# Mutational analysis of a minibinder against a cytochrome c domain protein

The target was a cytochrome c domain-containing protein from Pseudomonadota, and the sequence used may represent a single domain.

Target sequence: MSRVSAARRGRFARLGAVMAIAVVAGLGATSSAHAAAGPLAQAIADGKHMFIHDTFGGRGMTCESCHRAAGMGPTVVHGRHFPSLANAAAIFPRYNPRAHKVITLEDQIRGCVARGLGGKPPAGGSKAMADMVAYLTSLSQGKPIAMGAKPR

Starting minibinder, 89 residues: MSEEKVEVTEENKKLMDELFDLAQFLAIARRDGSLTEEEFNKYKAALEKKQERIAKMPLEEKVEFHKRLSELSKDYDPEKLVKFIAKYV

This is the structural model for those sequences.
Amino acid sequence: MSRVSAARRGRFARLGAVMAIAVVAGLGATSSAHAAAGPLAQAIADGKHMFIHDTFGGRGMTCESCHRAAGMGPTVVHGRHFPSLANAAAIFPRYNPRAHKVITLEDQIRGCVARGLGGKPPAGGSKAMADMVAYLTSLSQGKPIAMGAKPR
Amino acid sequence: MSEEKVEVTEENKKLMDELFDLAQFLAIARRDGSLTEEEFNKYKAALEKKQERIAKMPLEEKVEFHKRLSELSKDYDPEKLVKFIAKYV
């Protein structure tokens, strides 16, 4: 990056041309996979942004106001326990024994936004909902699953 | 513009559908008391094994799983589901 700060010579900026050298513009190193955020990576980033910053039109709190550390740690806020979300996506679909029904990750997101934040939940099928699903799912990579597990 | 969507294999779609159906079956069985505790725990363990298989999928497929669950739940009919599940167990 900085070593090619003489970027005014864009053609040599193909220095990623490591060997791949591609002196030629538009050469072998045209893969933007390295720098390009694919659609999933963008959805995760947008979901994280909403998790931290969006109040959903509610009472002025965000998901991270309670689920601190971008969702990764358990926390106590005003005497209430909020579990780590690192396992959250991995336990859905989840049987709710009191309601005698299964709920999905999207149902949980709607409930937390409506009841937790006093906000308007994202519509099913919306980009906002898909982004939140993508973000929360990204937190659960590699986590073991137990049906009906509760955070402590 | 094409979404670079990872196509979920038919095998993985079947796993996702089976997991949803089994979860719904267990919810109904608990509501109705139609299974002994031993039977319930057997099917619950089977559900958990399927969830472990989902958890090991690439991230793109796990995201599609949650999208698929939401689609499946839109047409939820517990009585049809109970009849359907009989062929998975």

The target site included helical residues such as Leu40, Glu106, Ala134 and Thr137, the strand residues Tyr95 and Val102, and loops around Pro93 and from Gln141 to Met147. All structures and effects on binding were computational predictions, not measurements. Each trial modified the best design so far, termed the baseline, and was compared with it.

## 1. Leu69Arg

Taken alone, the Leu69Arg variant was predicted to bind far less tightly than the baseline. Leu69, in binder helix 3, had rested against target Pro93 and Thr104. The variant could not be placed reliably, so its contacts were unknown. A long, charged side chain was probably a poor match for the nonpolar proline ring, and leucine was retained.

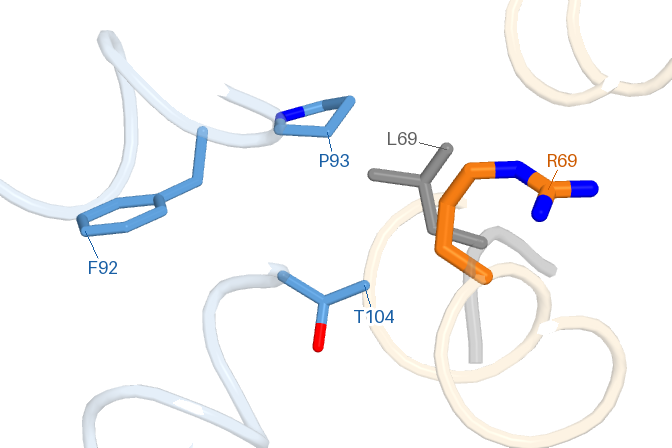
Leu69Arg is shown with the old side chain in gray, the new one in orange, and target Phe92, Pro93 and Thr104 in blue. Each close-up shows one of several predicted models, with close polar atoms joined by dashes; the text counts only contacts that most of the models share.

## 2. Ala23Ile

The binder bearing Ala23Ile performed about like the baseline in predicted binding. Ala23, in binder helix 1, had touched only target Pro93, whereas isoleucine also reached Val102 and Met147. Elsewhere, binder Leu19 gained contact with target Met147, and binder His66 with target Phe92. These additions brought no clear benefit, and the mutation was not kept.

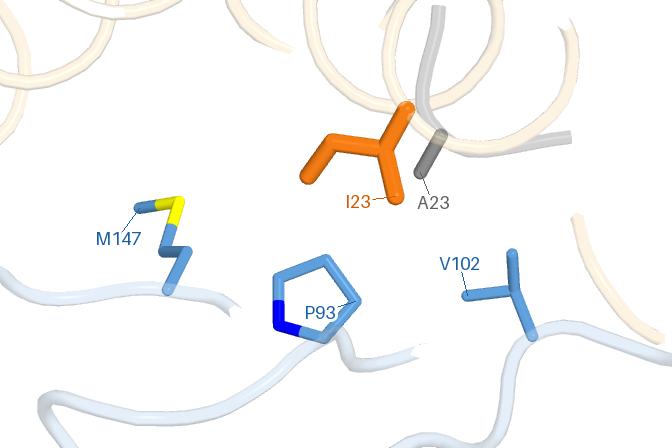
Ala23Ile is shown beside target Pro93, Val102 and Met147.

## 3. Leu59Phe

For the Leu59Phe variant, binding was expected to be weaker than the baseline's. Leu59, in binder helix 3, had nestled among target Leu40, Thr137, Ser138 and Gln141. No dependable binding arrangement emerged with phenylalanine. Because both residues are hydrophobic, the larger, rigid ring may simply have fitted this space poorly. Leucine stayed.

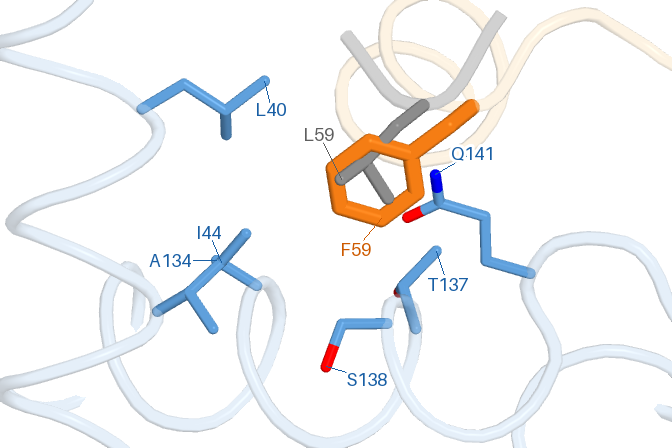
Leu59Phe is shown among target Leu40, Ile44, Ala134, Thr137, Ser138 and Gln141.

## 4. Ala23Val

The Ala23Val variant was modelled as a stronger binder than the baseline. Valine preserved the helix 1 contact with target Pro93 and added Val102, while binder Leu19 and Phe65 both gained contact with target Met147. A small branched side chain appeared to suit this nonpolar patch. Isoleucine had also reached Val102, so its extra bulk may have offset the benefit, although the contacts alone did not explain the difference. Ala23Val was carried forward.

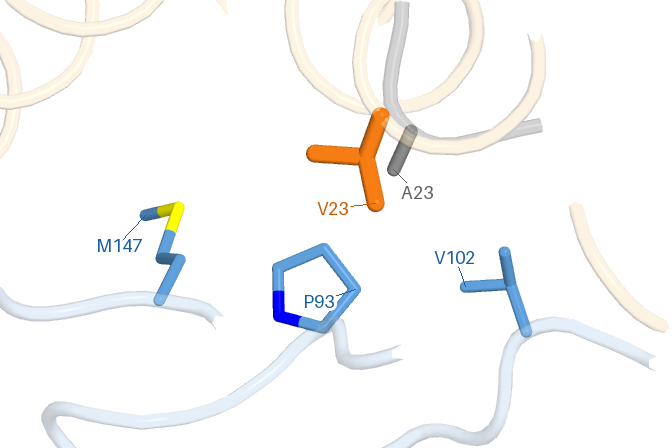
Ala23Val is shown beside target Pro93, Val102 and Met147.

## 5. Ala55Asn

When assessed against the target, the Ala55Asn variant was computed to bind more strongly than the baseline. Ala55, in binder helix 2, had touched target Ile145. Asparagine maintained that contact and added a hydrogen bond to the Ile145 backbone, and binder Phe20 came against target Pro93. Loops often leave backbone groups available to a polar partner, which may explain the gain. Ala55Asn joined the baseline.

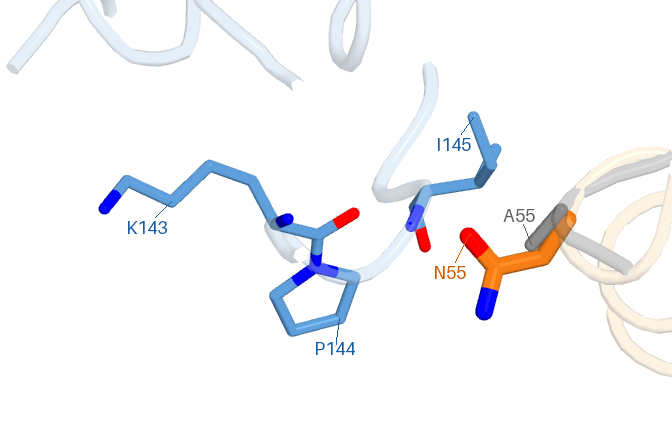
Ala55Asn is shown next to target Lys143, Pro144 and Ile145.

## 6. Gln51Leu

Here Gln51Leu sharply lowered predicted binding. In the baseline, Gln51 of binder helix 2 lay against target Ile145 and Met147 and hydrogen-bonded to the backbone of each. Leucine touched both residues but could form neither bond, and the binder shifted.

Binder Arg31, Leu47 and Asn55 gained contacts with target His100, Met147 and Pro144, respectively. Meanwhile, binder Leu19 and Phe65 separated from target Met147, and binder Phe20 from target Pro93. The glutamine amide therefore seemed to help position the binder, and it was retained.

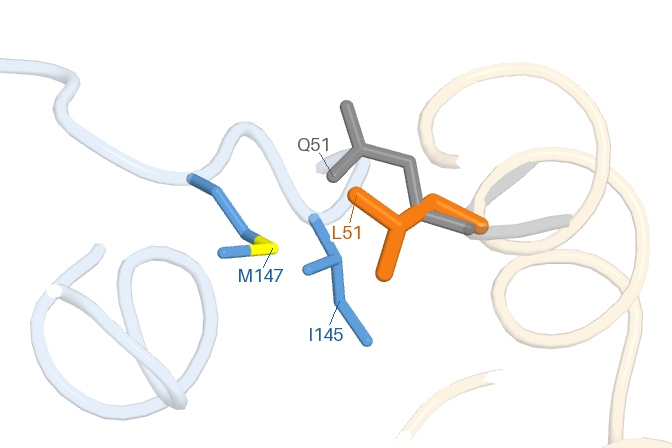
Gln51Leu is shown with target Ile145 and Met147, with the earlier binder superimposed on the new pose.

## 7. Gln51Asp

On its own, Gln51Asp was predicted to make binding far weaker than the baseline's. Aspartate only grazed target Ile145 and Met147 and made neither backbone hydrogen bond, although binder Phe65 gained contact with target Pro93. Aspartate is shorter than glutamine and lacks its hydrogen-bond donor. Together with the leucine result, this suggested that both reach and amide chemistry mattered. Gln51 again stayed.

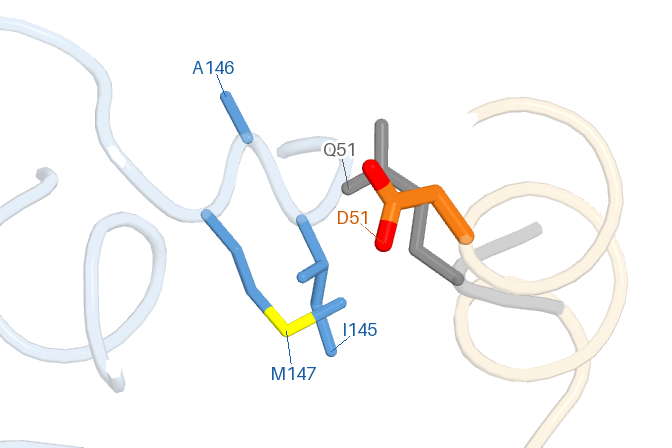
Gln51Asp is shown alongside target Ile145, Ala146 and Met147.

## 8. Leu59Asp

The binder bearing Leu59Asp greatly underperformed the baseline in the predictions. Aspartate hydrogen-bonded to target Gln141 but gave up leucine's packing against Leu40, Thr137, Ser138 and Gln141. Binder Asn55 also lost its bond to target Ile145, and binder Lys67 its contact with target Ala130.

In exchange, binder Glu60 met target Leu40, and binder Ser70 hydrogen-bonded to target Thr104. These gains apparently could not offset placing a charge in a partly hydrophobic recess. The mutation was discarded.

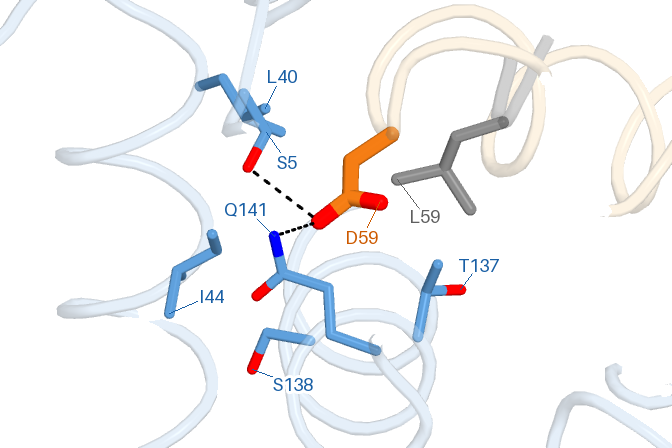
Leu59Asp is shown with target residues including Leu40, Thr137, Ser138 and Gln141.

## 9. Val63Ala

For Val63Ala, the expectation was weaker binding than the baseline's. Val63, in binder helix 3, had contacted target Ala134 and Thr137, but alanine reached only Thr137. Binder Leu59 also lost contact with target Gln141, while binder Glu60 and Ser70 made the same new contacts as in the previous trial. Removing two methyl groups probably loosened the fit against the target helix. Valine was kept.

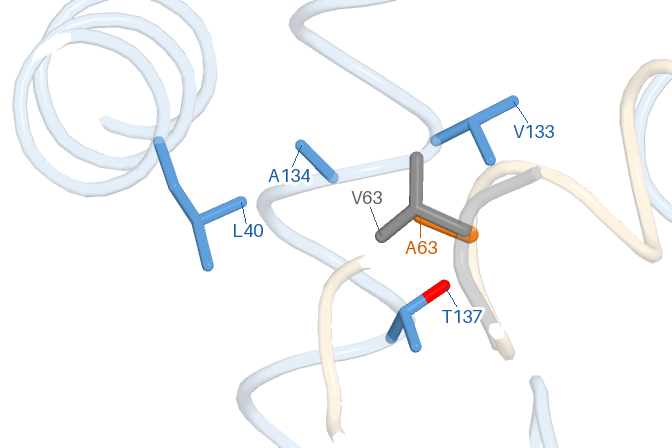
Val63Ala is shown near target Leu40, Val133, Ala134 and Thr137.

## 10. Asn55Asp and Val63Ser

The variant combining Asn55Asp and Val63Ser was modelled as a much weaker binder than the baseline. Binder Asn55 had contacted and hydrogen-bonded to target Ile145, and binder Val63 had lain against target Ala134 and Thr137. The variant's placement was too uncertain to assign new contacts. A small, polar serine could plausibly have weakened the packing at position 63, but this trial did not separate the two mutations. The pair was rejected.

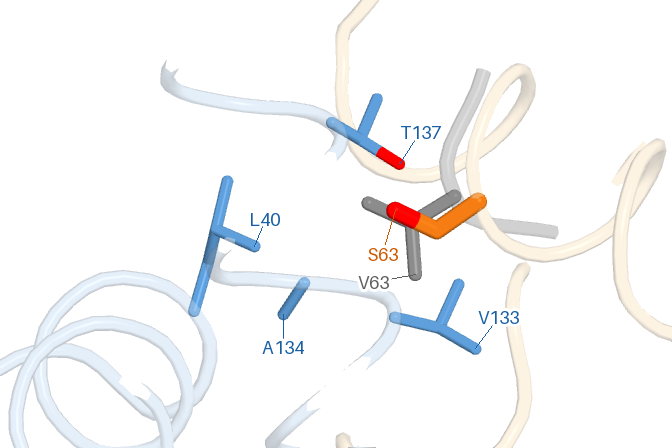
Val63Ser is shown with target Leu40, Val133, Ala134 and Thr137, with the variant superimposed on the earlier design's pose.

## 11. Leu19Pro

The Leu19Pro variant was computed to bind the target far less strongly than the baseline. Leu19, in binder helix 1, had touched target Met147, and no reliable complex was obtained after its replacement. Proline lacks the backbone amide hydrogen used in helical hydrogen bonding, so it may have distorted the helix. The baseline was unchanged.

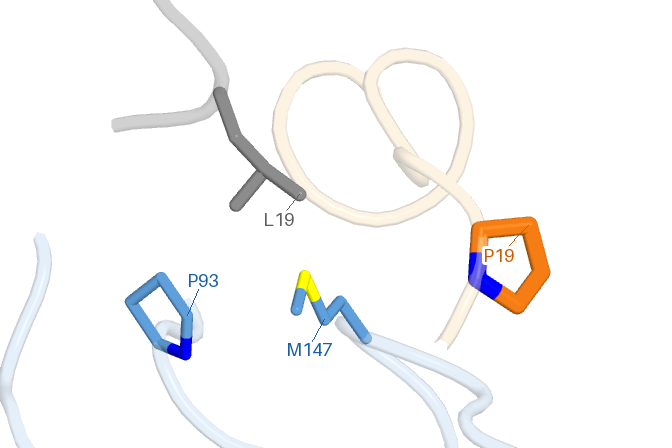
Leu19Pro is shown with target Pro93 and Met147, with the variant overlaid on the earlier design's pose.

## 12. Lys5Phe

Here Lys5Phe raised predicted binding. Lys5, in the binder's N-terminal loop, had made no consistent contact with the target. Phenylalanine settled against target Pro39, Leu40 and Ala43, and covering this nonpolar helical surface with an aromatic ring probably accounted for the gain.

Binder Ser2 also formed a backbone-to-backbone hydrogen bond with target Gly125. Binder Gln51 and Phe65 gained contacts with target Ala146 and Pro93, respectively, while binder Lys67 left target Ala130. Lys5Phe was carried forward.

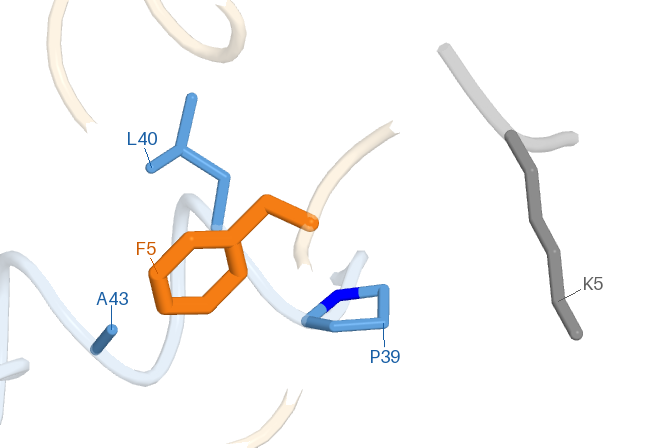
Lys5Phe is shown with target Pro39, Leu40 and Ala43, with the earlier binder superimposed on the new pose.

## 13. Leu19Ala and Asn55Asp

Taken together, Leu19Ala and Asn55Asp were predicted to give tighter binding than the baseline. In binder helix 1, Leu19 had by then contacted target Pro93 and Met147, and alanine retained only Met147. In helix 2, Asn55 touched target Ile145 without showing its earlier hydrogen bond, and aspartate preserved that contact. Binder Val23 newly reached target Met147, and binder His66 reached target Val133.

A smaller residue at position 19 may have let its neighbours settle closer, and aspartate may have complemented nearby target Lys143, although no salt bridge was seen. Neither mutation could be credited individually. The result did suggest that Val63Ser was the likelier liability in trial 10, albeit in a different background. Both Leu19Ala and Asn55Asp entered the baseline.

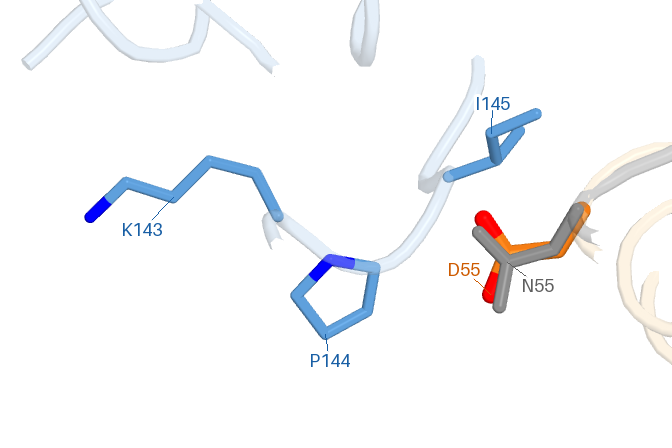
Asn55Asp is shown with target Lys143, Pro144 and Ile145, with the earlier binder overlaid on the new pose.

## 14. Lys67Met and Ser73Pro

The binder bearing Lys67Met and Ser73Pro underperformed the baseline in predicted binding. In binder helix 3, Lys67 and Ser73 had only brushed target Glu106 and Thr104, respectively. Methionine engaged target Ala130 and Val133, whereas proline had no persistent target partner.

The binder shifted, bringing its Phe20 against target Thr104 and its Arg31 against target Tyr95, while its His66 lost target Val133. Proline may have disturbed the helix, or methionine may have displaced His66, but the trial could not distinguish these possibilities. Neither mutation was kept.

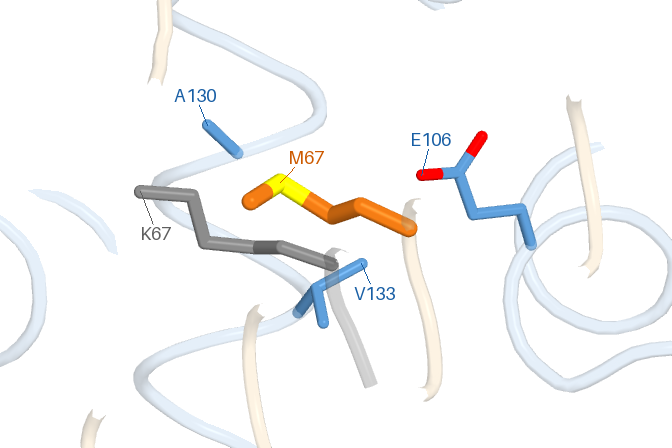
Lys67Met is shown near target Glu106, Ala130 and Val133.

## 15. Lys80Glu

For the Lys80Glu variant, binding was expected to be roughly on par with the baseline's. Neither residue at this position in binder helix 4 made sustained contact with the target, which probably explained why the charge reversal mattered little. The mutation was not adopted.

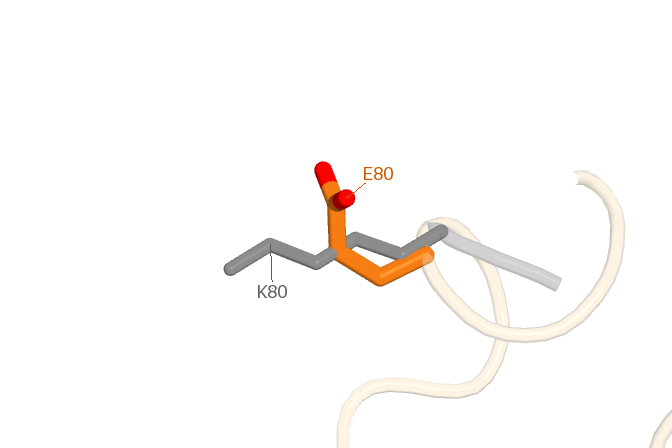
Lys80Glu is shown with the earlier binder superimposed on the new pose and no target residue close enough to draw.

## Final design

The best design came from trial 13 and differed from the start by Lys5Phe, Leu19Ala, Ala23Val and Ala55Asp. It was predicted to bind far more strongly than the starting design, and its interface was modelled with confidence.

Final sequence: MSEEFVEVTEENKKLMDEAFDLVQFLAIARRDGSLTEEEFNKYKAALEKKQERIDKMPLEEKVEFHKRLSELSKDYDPEKLVKFIAKYV

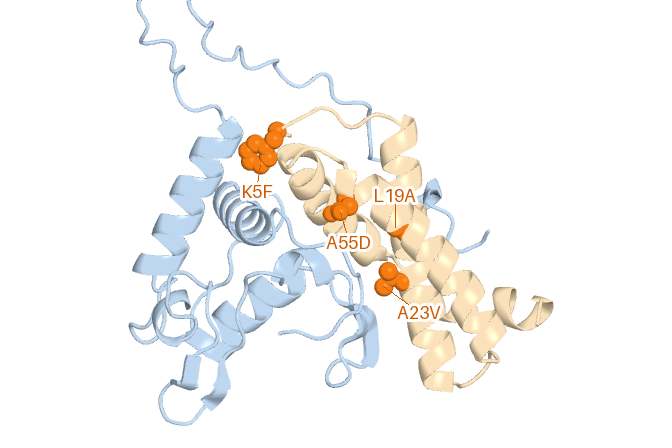
The final complex is shown with the target in pale blue, the binder in pale orange, and side chains that differ from the start as orange spheres.

## What the target favored in a binder

The predictions favored nonpolar side chains matched in size to the target surface. Binder Phe5 covered target Pro39, Leu40 and Ala43, while binder Leu59 and Val63 fitted around target Thr137. Near target Pro93, leucine was preferred to arginine at binder position 69, and valine to alanine or isoleucine at position 23.

Along the target's Ile145 to Met147 loop, the predictions favored glutamine at binder position 51, with an amide able to reach the backbone. At position 55, asparagine improved on alanine, and aspartate was favored in combination with alanine at position 19. Binder His66 and Ser70 supplied further hydrogen bonds, to target Ala89 and to Thr104 and Glu106, respectively, but were never varied.

The predictions argued against introducing charge at binder positions 59 and 69, an aromatic ring at 59, a smaller side chain at 63, or loss of the amide at 51. They also disfavored proline in the interface helices, clearly at position 19 and possibly at 73.